# A helical minibinder on the β-sheet of CyaY

The binder covered part of the β-sheet of CyaY, a bacterial iron-sulfur cluster assembly protein. This surface combined a nonpolar patch of valine, isoleucine, alanine and tryptophan with a turn offering exposed backbone, while lysine and arginine supplied positive charge around it. All structures and outcomes here were computed rather than measured, and real binding may differ.

Target sequence: MNSHALDDSRYHTLADATFARIEQRLDDADLDFEVSGGVLTIEMDDGSKIILNRQPPVHEIWLAAKSGGFHFAWDGERWFSKRESASLDELLHRCIRLQGGPELGAP

Starting binder sequence: SKKNLSPKELKKAKKEFDKLSKEFLEYVKKFRKTRDIDYLDHSLYPYFLQKYDYAPYFPKEFEKVKKIFEEAEKEA

Structure prediction before any mutation:
């Protein structure tokens, strides 16, 4: 029994809202990104990418960047990585900055 | 959606796919030697680039990469 699991419907509602909010933050920062098949790909000026995707079977969101791969689960308040002790918004911002991107506005 | 690539574009894409495959395999190899999950996590970047940007053009080659990743995930 996994005490941290969401039901599928709530997972999708939370994930969709999170992706929409992140897309707006990227737009506000004038970052180029593409959305295809539920995958958000951020195009960095140096030719690198940052990839954010849904992982429905485990009710997670995954982030892949040059600095590493990160797994986030909903903790009741935010998408959080226990391994990194950081939220999705914090790590996304950090990865963008490390790959030459701008400051993002507050989440 | 998948686009038709010219022969020059396919050659360039294959070079990039092979570069990403080498990076991915190096991370998986380090994970297997050390059992440090951070190496498997680092393999995600080249893996997802191959999956999303190149797999439609090199499906048989990507299936080999995918199988290696899935086996490594089970080991973790």
């Amino acid at each position: 029994m996994n005490s941290h699991a969401l039901d599928d419907s709530r997972y999708h509602t939370l994930a969709d809202a999170t992706f929409a909010r992140i897309e707006q933050r990227l737009d506000d920062a004038d970052l180029d990104f593409e959305v295809s098949g539920g995958v958000l790909t951020i195009e960095m000026d140096d030719g690198s990418k940052i990839i954010l995707n849904r992982q429905p079977p485990v009710h997670e969101i995954w982030l892949a960047a040059k600095s590493g791969g990160f797994h986030f689960a909903w903790d009741g308040e935010r998408w959080f990585s226990k391994r990194e002790s950081a939220s999705l918004d914090e790590l996304l911002h950090r990865c963008i900055r490390l790959q030459g991107g701008p400051e993002l506005g507050a989440p | 959606s998948k686009k038709n690539l010219s022969p020059k574009e396919l050659k360039k894409a294959k070079k990039e796919f092979d570069k990403l495959s080498k990076e991915f395999l190096e991370y998986v190899k380090k994970f297997r030697k050390t059992r440090d999950i951070d190496y498997l996590d680092h393999s995600l970047y080249p893996y997802f680039l191959q999956k999303y940007d190149y797999a439609p053009y090199f499906p048989k080659e990507f299936e080999k990469v995918k199988k290696i990743f899935e086996e490594a995930e089970k080991e973790a």

The binder's second helix formed the starting interface. Its L44, F48, L49 and Y52 lay across the patch around target V39, I51, W62 and A64. Binder D41, H42 and Y45 hydrogen-bonded to the target backbone at G69, S67 and K49, respectively. Salt bridges joined binder D38 and D41 to target R83, and binder D53 to target K49. Each design was made from, and compared with, the incumbent, meaning the best design up to that point.

## The flanks of the nonpolar patch

E73M, in the binder's third helix, ranked higher than the starting design and became the incumbent. The glutamate had only grazed target W62, whereas methionine rested against it. A flexible, nonpolar side chain probably suited the indole ring better than a carboxylate did.

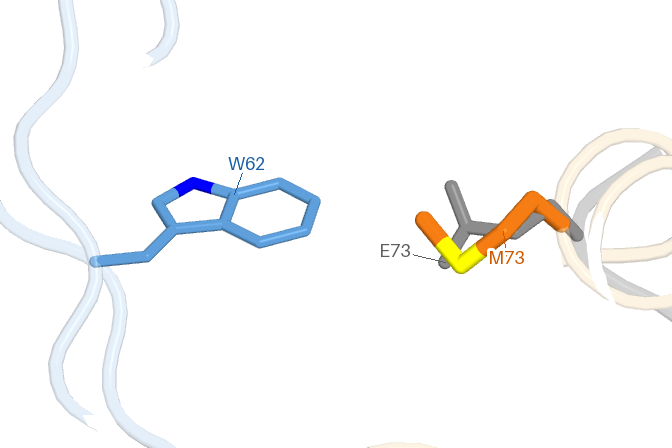
E73M beside target W62, with the old side chain in gray, the new one in orange and target residues in blue. In every panel, a dashed line is a polar contact in that particular model; the text goes by what most predictions agree on, which may be fewer bonds.

Y52F, in the second helix, brought a large predicted loss. Phenylalanine still touched target V39, I51 and N53, but lacked the hydroxyl for tyrosine's hydrogen bond to N53. That bond appeared to matter in this incumbent, which kept its tyrosine.

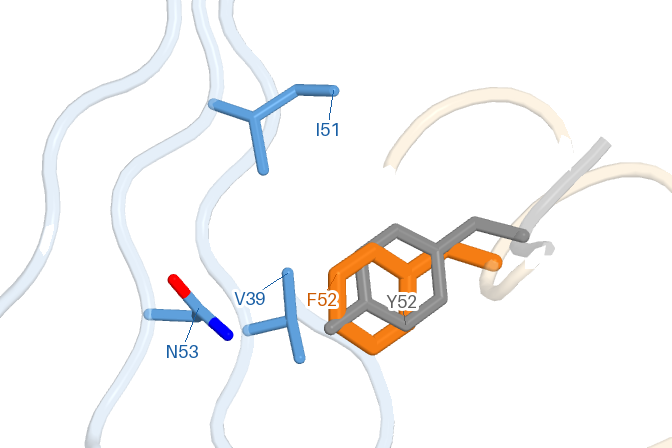
Y52F with target V39, I51 and N53.

L44R/L49Y was expected to be a much weaker binder. Binder L44 had lain against target W62 and G69, and binder L49 against target K49 and I51, but the mutant could not be placed reliably. A charge at a nonpolar contact or a bulky ring in place of leucine could each have been responsible.

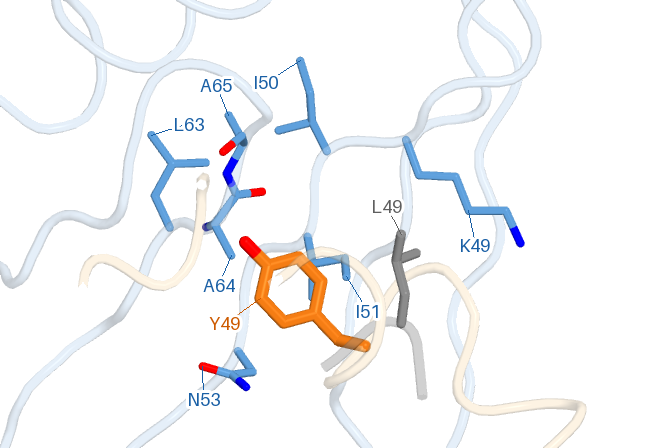
L49Y overlaid on the incumbent's pose, near target K49, I51 and A64.

L44F/M73A ranked far lower, with no dependable binding geometry. Both original side chains had touched target W62. Phenylalanine may have crowded the tryptophan, and alanine was probably too short to replace methionine there, but the two effects were not separated.

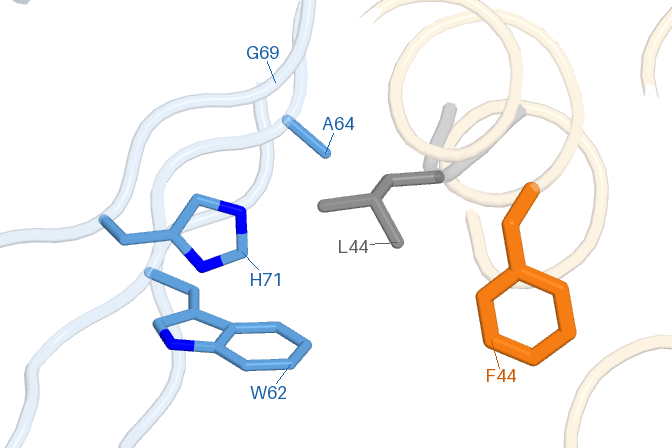
L44F superimposed on the incumbent's pose, with target W62, A64, G69 and H71.

## The middle of the sheet around target I51

F48S was expected to reduce affinity sharply. In the incumbent, binder F48 spanned target I51 and W62, while the serine design had no well-defined placement. A small polar side chain plausibly left that stretch uncovered, with too little support from the rest of this interface.

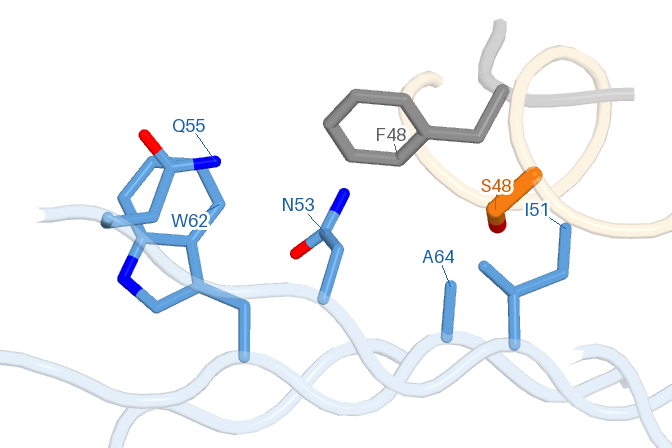
F48S laid over the incumbent's pose, facing target I51, W62 and A64.

A large predicted loss followed from L49F/Y52L. Binder L49 and Y52 had shared target I51, also reaching target K49 and V39, respectively. Leucine could not preserve the hydrogen bond to target N53, and exchanging aliphatic and aromatic shapes may have spoiled the fit, although the modelled complex was too uncertain to show this.

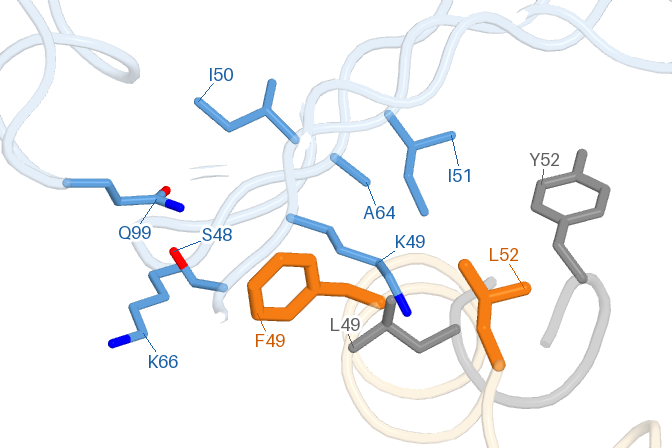
L49F/Y52L near target K49, I51, A64 and K66.

F48L ranked far below the incumbent. Leucine kept the nonpolar character of the ring that had met target I51 and W62, yet no trustworthy pose emerged. Hydrophobicity alone seemed insufficient here, perhaps because leucine was shorter and lacked a flat face.

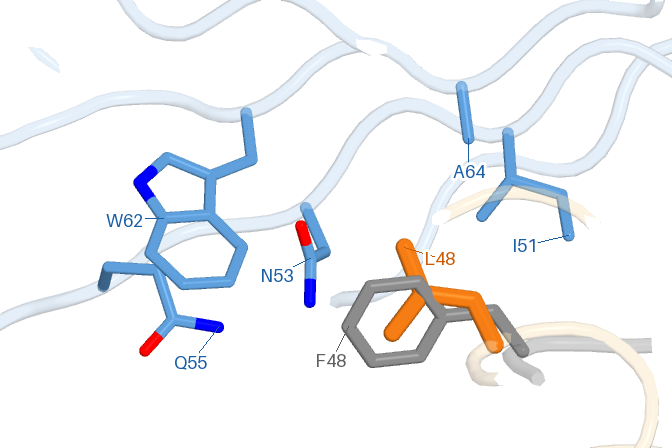
F48L with target I51, N53, Q55, W62 and A64.

With F48Y, the design was expected to be a far weaker binder. Tyrosine retained the ring that had contacted target I51 and W62, but its own contacts could not be established. The added hydroxyl may have clashed or been buried without a partner.

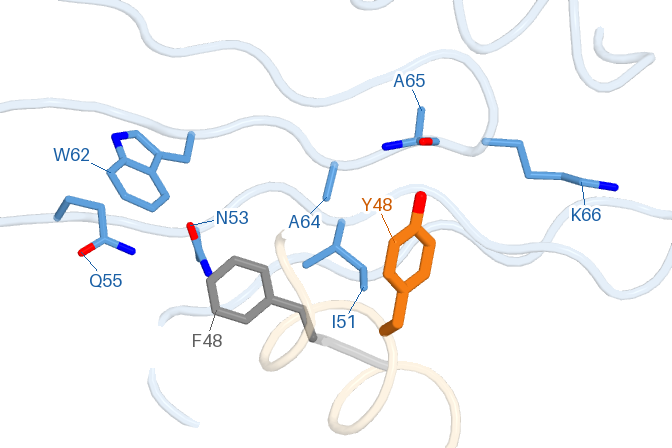
F48Y set onto the incumbent's pose, near target I51, N53, Q55 and W62.

## The turn and the charged rim

I37L/Y45A produced a large predicted loss and left the binder's position unresolved. Binder I37 had only brushed target R83. Binder Y45, by contrast, had nestled against target K49, A65 and K66 and hydrogen-bonded to the backbone of K49. Removing the tyrosine was therefore the likelier cause, though this pair did not isolate it.

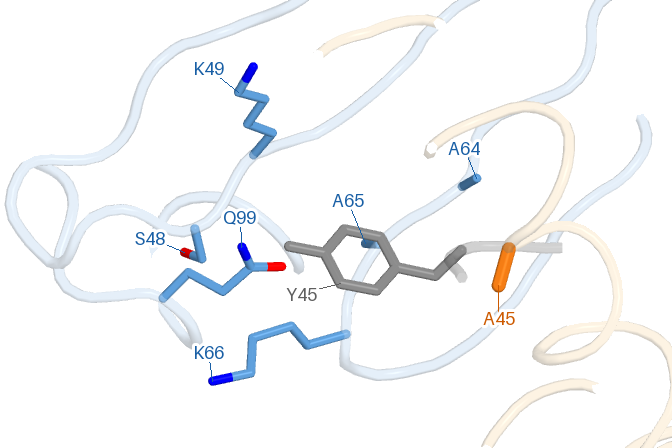
Y45A overlaid on the incumbent's pose, beside target K49, A65 and K66.

D38N/F48V was expected to reduce affinity greatly. Asparagine removed the charge behind binder D38's salt bridge to target R83, and valine shortened the side chain spanning target I51 and W62. No reliable pose was available, and either mutation could have contributed. The incumbent still carried only E73M.

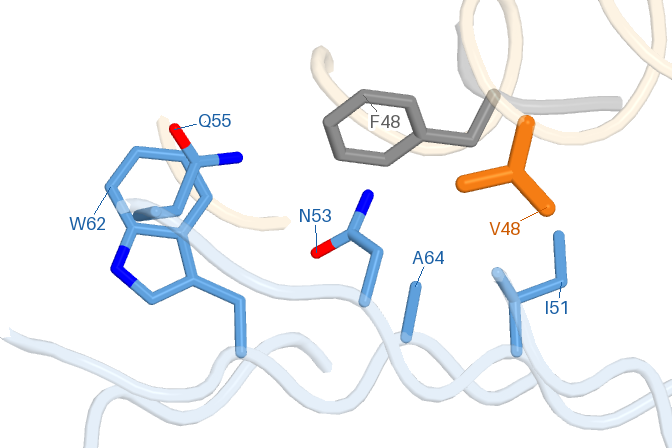
F48V placed on the incumbent's pose, with target I51, W62 and A64.

D41N/D53I was expected to enhance affinity, and both mutations joined E73M in the new incumbent. Binder N41 gave up the salt bridge to target R83 but kept the backbone hydrogen bond and close contact with target G69, along with the hydrogen bond to target H71. Binder I53 replaced the salt bridge to target K49 with packing against that residue. Nearby, binder Y52 settled against target N53 while keeping its hydrogen bond.

Exposed salt bridges often contribute little because water competes for both charges, and lysine's long carbon chain can serve as a nonpolar surface. This could explain why neutral residues did well here, but neither mutation could be credited alone.

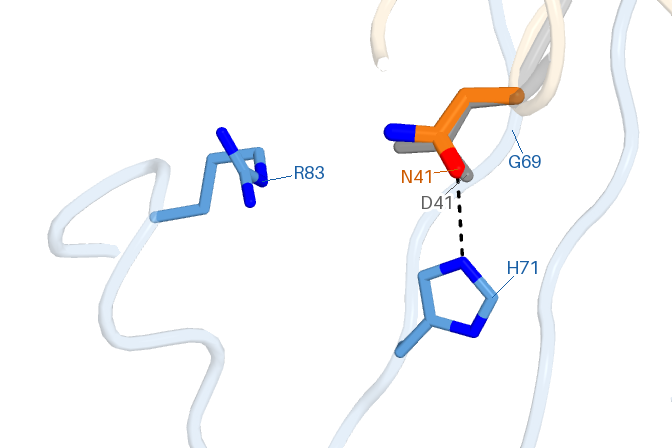
D41N with target G69, H71 and R83.

## The first helix, outside the contact surface

L20A/E26G ranked about level with the incumbent and was not carried forward. Neither binder position made a steady target contact before or after mutation. Binder Y45 and F48 picked up contact with target A64, while binder L49 lost contact with target I51, with no evident net effect.

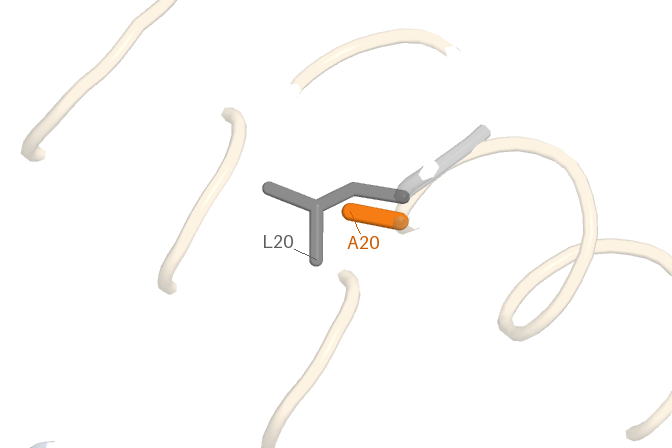
L20A, with no target residue close enough to be drawn.

## The aromatic face of the second helix

F48Y/L49F ranked far lower. The incumbent's F48 and L49 had together covered target K49, I51 and W62, and the mutant found no convincing placement. The result agreed with the earlier loss from F48Y alone and left the effect of L49F unknown.

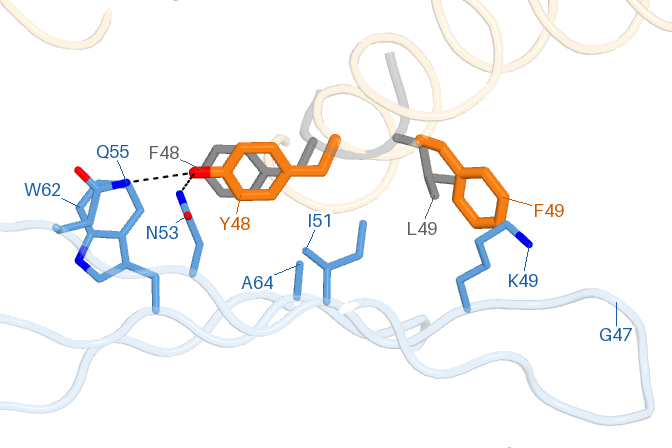
F48Y/L49F near target K49, I51, W62 and A64.

F48S/Y52F left predicted affinity roughly unchanged, so the incumbent stayed. Serine only skimmed target I51 and A64, and binder F52 kept its packing against target V39, I51 and N53 without the hydrogen bond. Binder N41 also lost its bond to target H71. New contacts appeared between binder I37 and target R83, binder L44 and target A64, and binder F69 and target W62.

Each mutation alone had caused a large predicted loss before D41N/D53I was adopted. The newer background may have tolerated more, with repacking making up for the missing ring, but the contacts did not fully explain the difference.

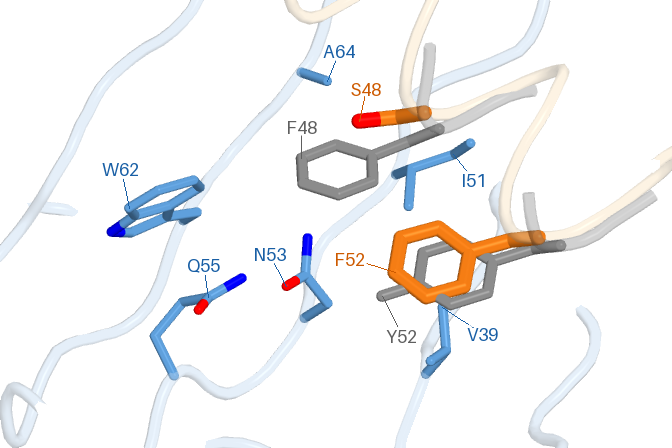
F48S/Y52F with target V39, I51, N53, W62 and A64.

Y52F alone, now on the incumbent containing D41N/D53I, ranked about the same and was not adopted. The ring stayed against target V39, I51 and N53 without the hydrogen bond, while binder L44 and F48 gained contact with target A64. Set beside the earlier Y52F design, this suggested that the hydroxyl's value depended on the surrounding interface.

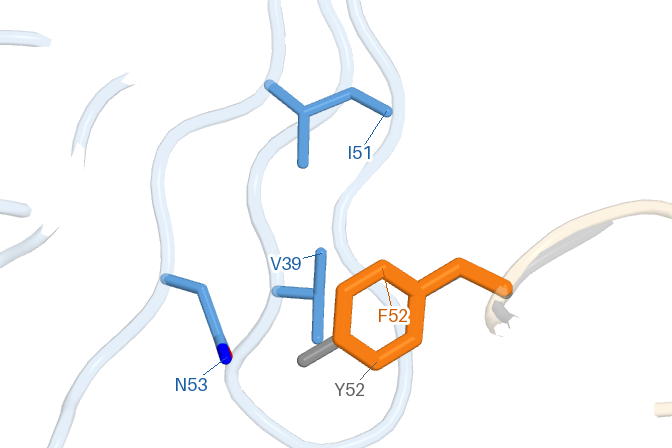
Y52F beside target V39, I51 and N53.

For Y45Q, the predicted loss was large. Tyrosine had combined a hydrogen bond to the backbone of target K49 with a broad contact across target K49, A65 and K66, and the mutant could not be positioned with confidence. Glutamine can also donate hydrogen bonds, so the ring's reach, rigidity and surface were probably what it failed to replace.

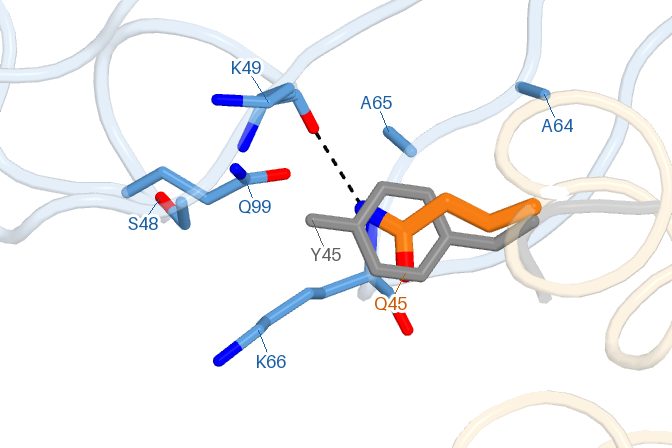
Y45Q near target S48, K49, A65 and K66.

E23D/Y52F gave no appreciable predicted gain or loss and did not displace the incumbent. Binder position 23, in the first helix, had no lasting target contact with either side chain. Binder F52 again kept the ring contacts without the bond to target N53, and binder L44 and F48 again reached target A64, echoing Y52F alone in this background.

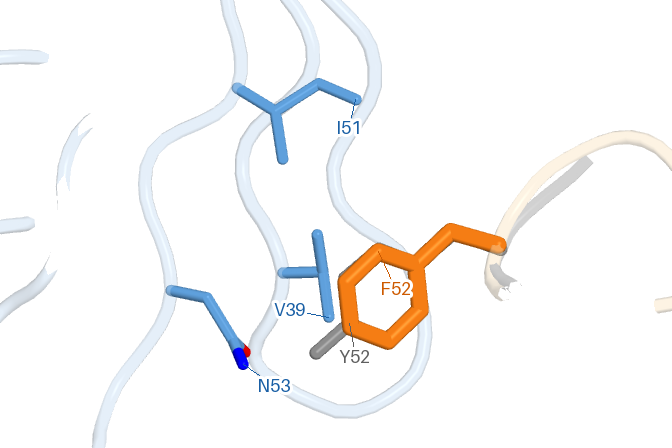
Y52F from the E23D/Y52F design, with target V39, I51 and N53.

## The whole interface

The best design overall carried D41N/D53I/E73M. It ranked far higher than the starting design, and its interface was predicted with confidence.

Final binder sequence: SKKNLSPKELKKAKKEFDKLSKEFLEYVKKFRKTRDIDYLNHSLYPYFLQKYIYAPYFPKEFEKVKKIFEEAMKEA

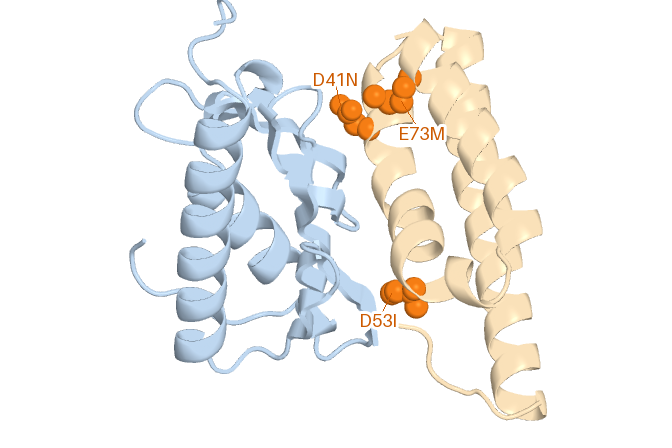
The whole final complex, with the target in pale blue, the binder in pale orange and the D41N/D53I/E73M side chains as orange spheres.

The predictions favored a helix that laid nonpolar side chains across the CyaY sheet and hydrogen-bonded to the nearby backbone. On the binder, that meant tyrosine at 45 beside target K49, A65 and K66, leucines at 44 and 49, and methionine at 73 against target W62. The leucines were replaced only in double mutants, so the case for them was less direct. Binder N41 and H42 held the turn from target S67 to G69, although H42 was never varied. At the rim, neutral polar N41 together with nonpolar I53 was preferred to a pair of aspartates, despite the target's nearby positive charges.

Phenylalanine at binder position 48 and tyrosine at 52 were the safest choices for covering target V39, I51 and W62. Y52F, alone or with F48S, was tolerated only once D41N/D53I was present, and offered no predicted gain. The predictions argued against removing the ring at binder position 45, placing leucine or tyrosine at 48 and, more tentatively, introducing arginine at 44 or aromatic bulk at 44 or 49.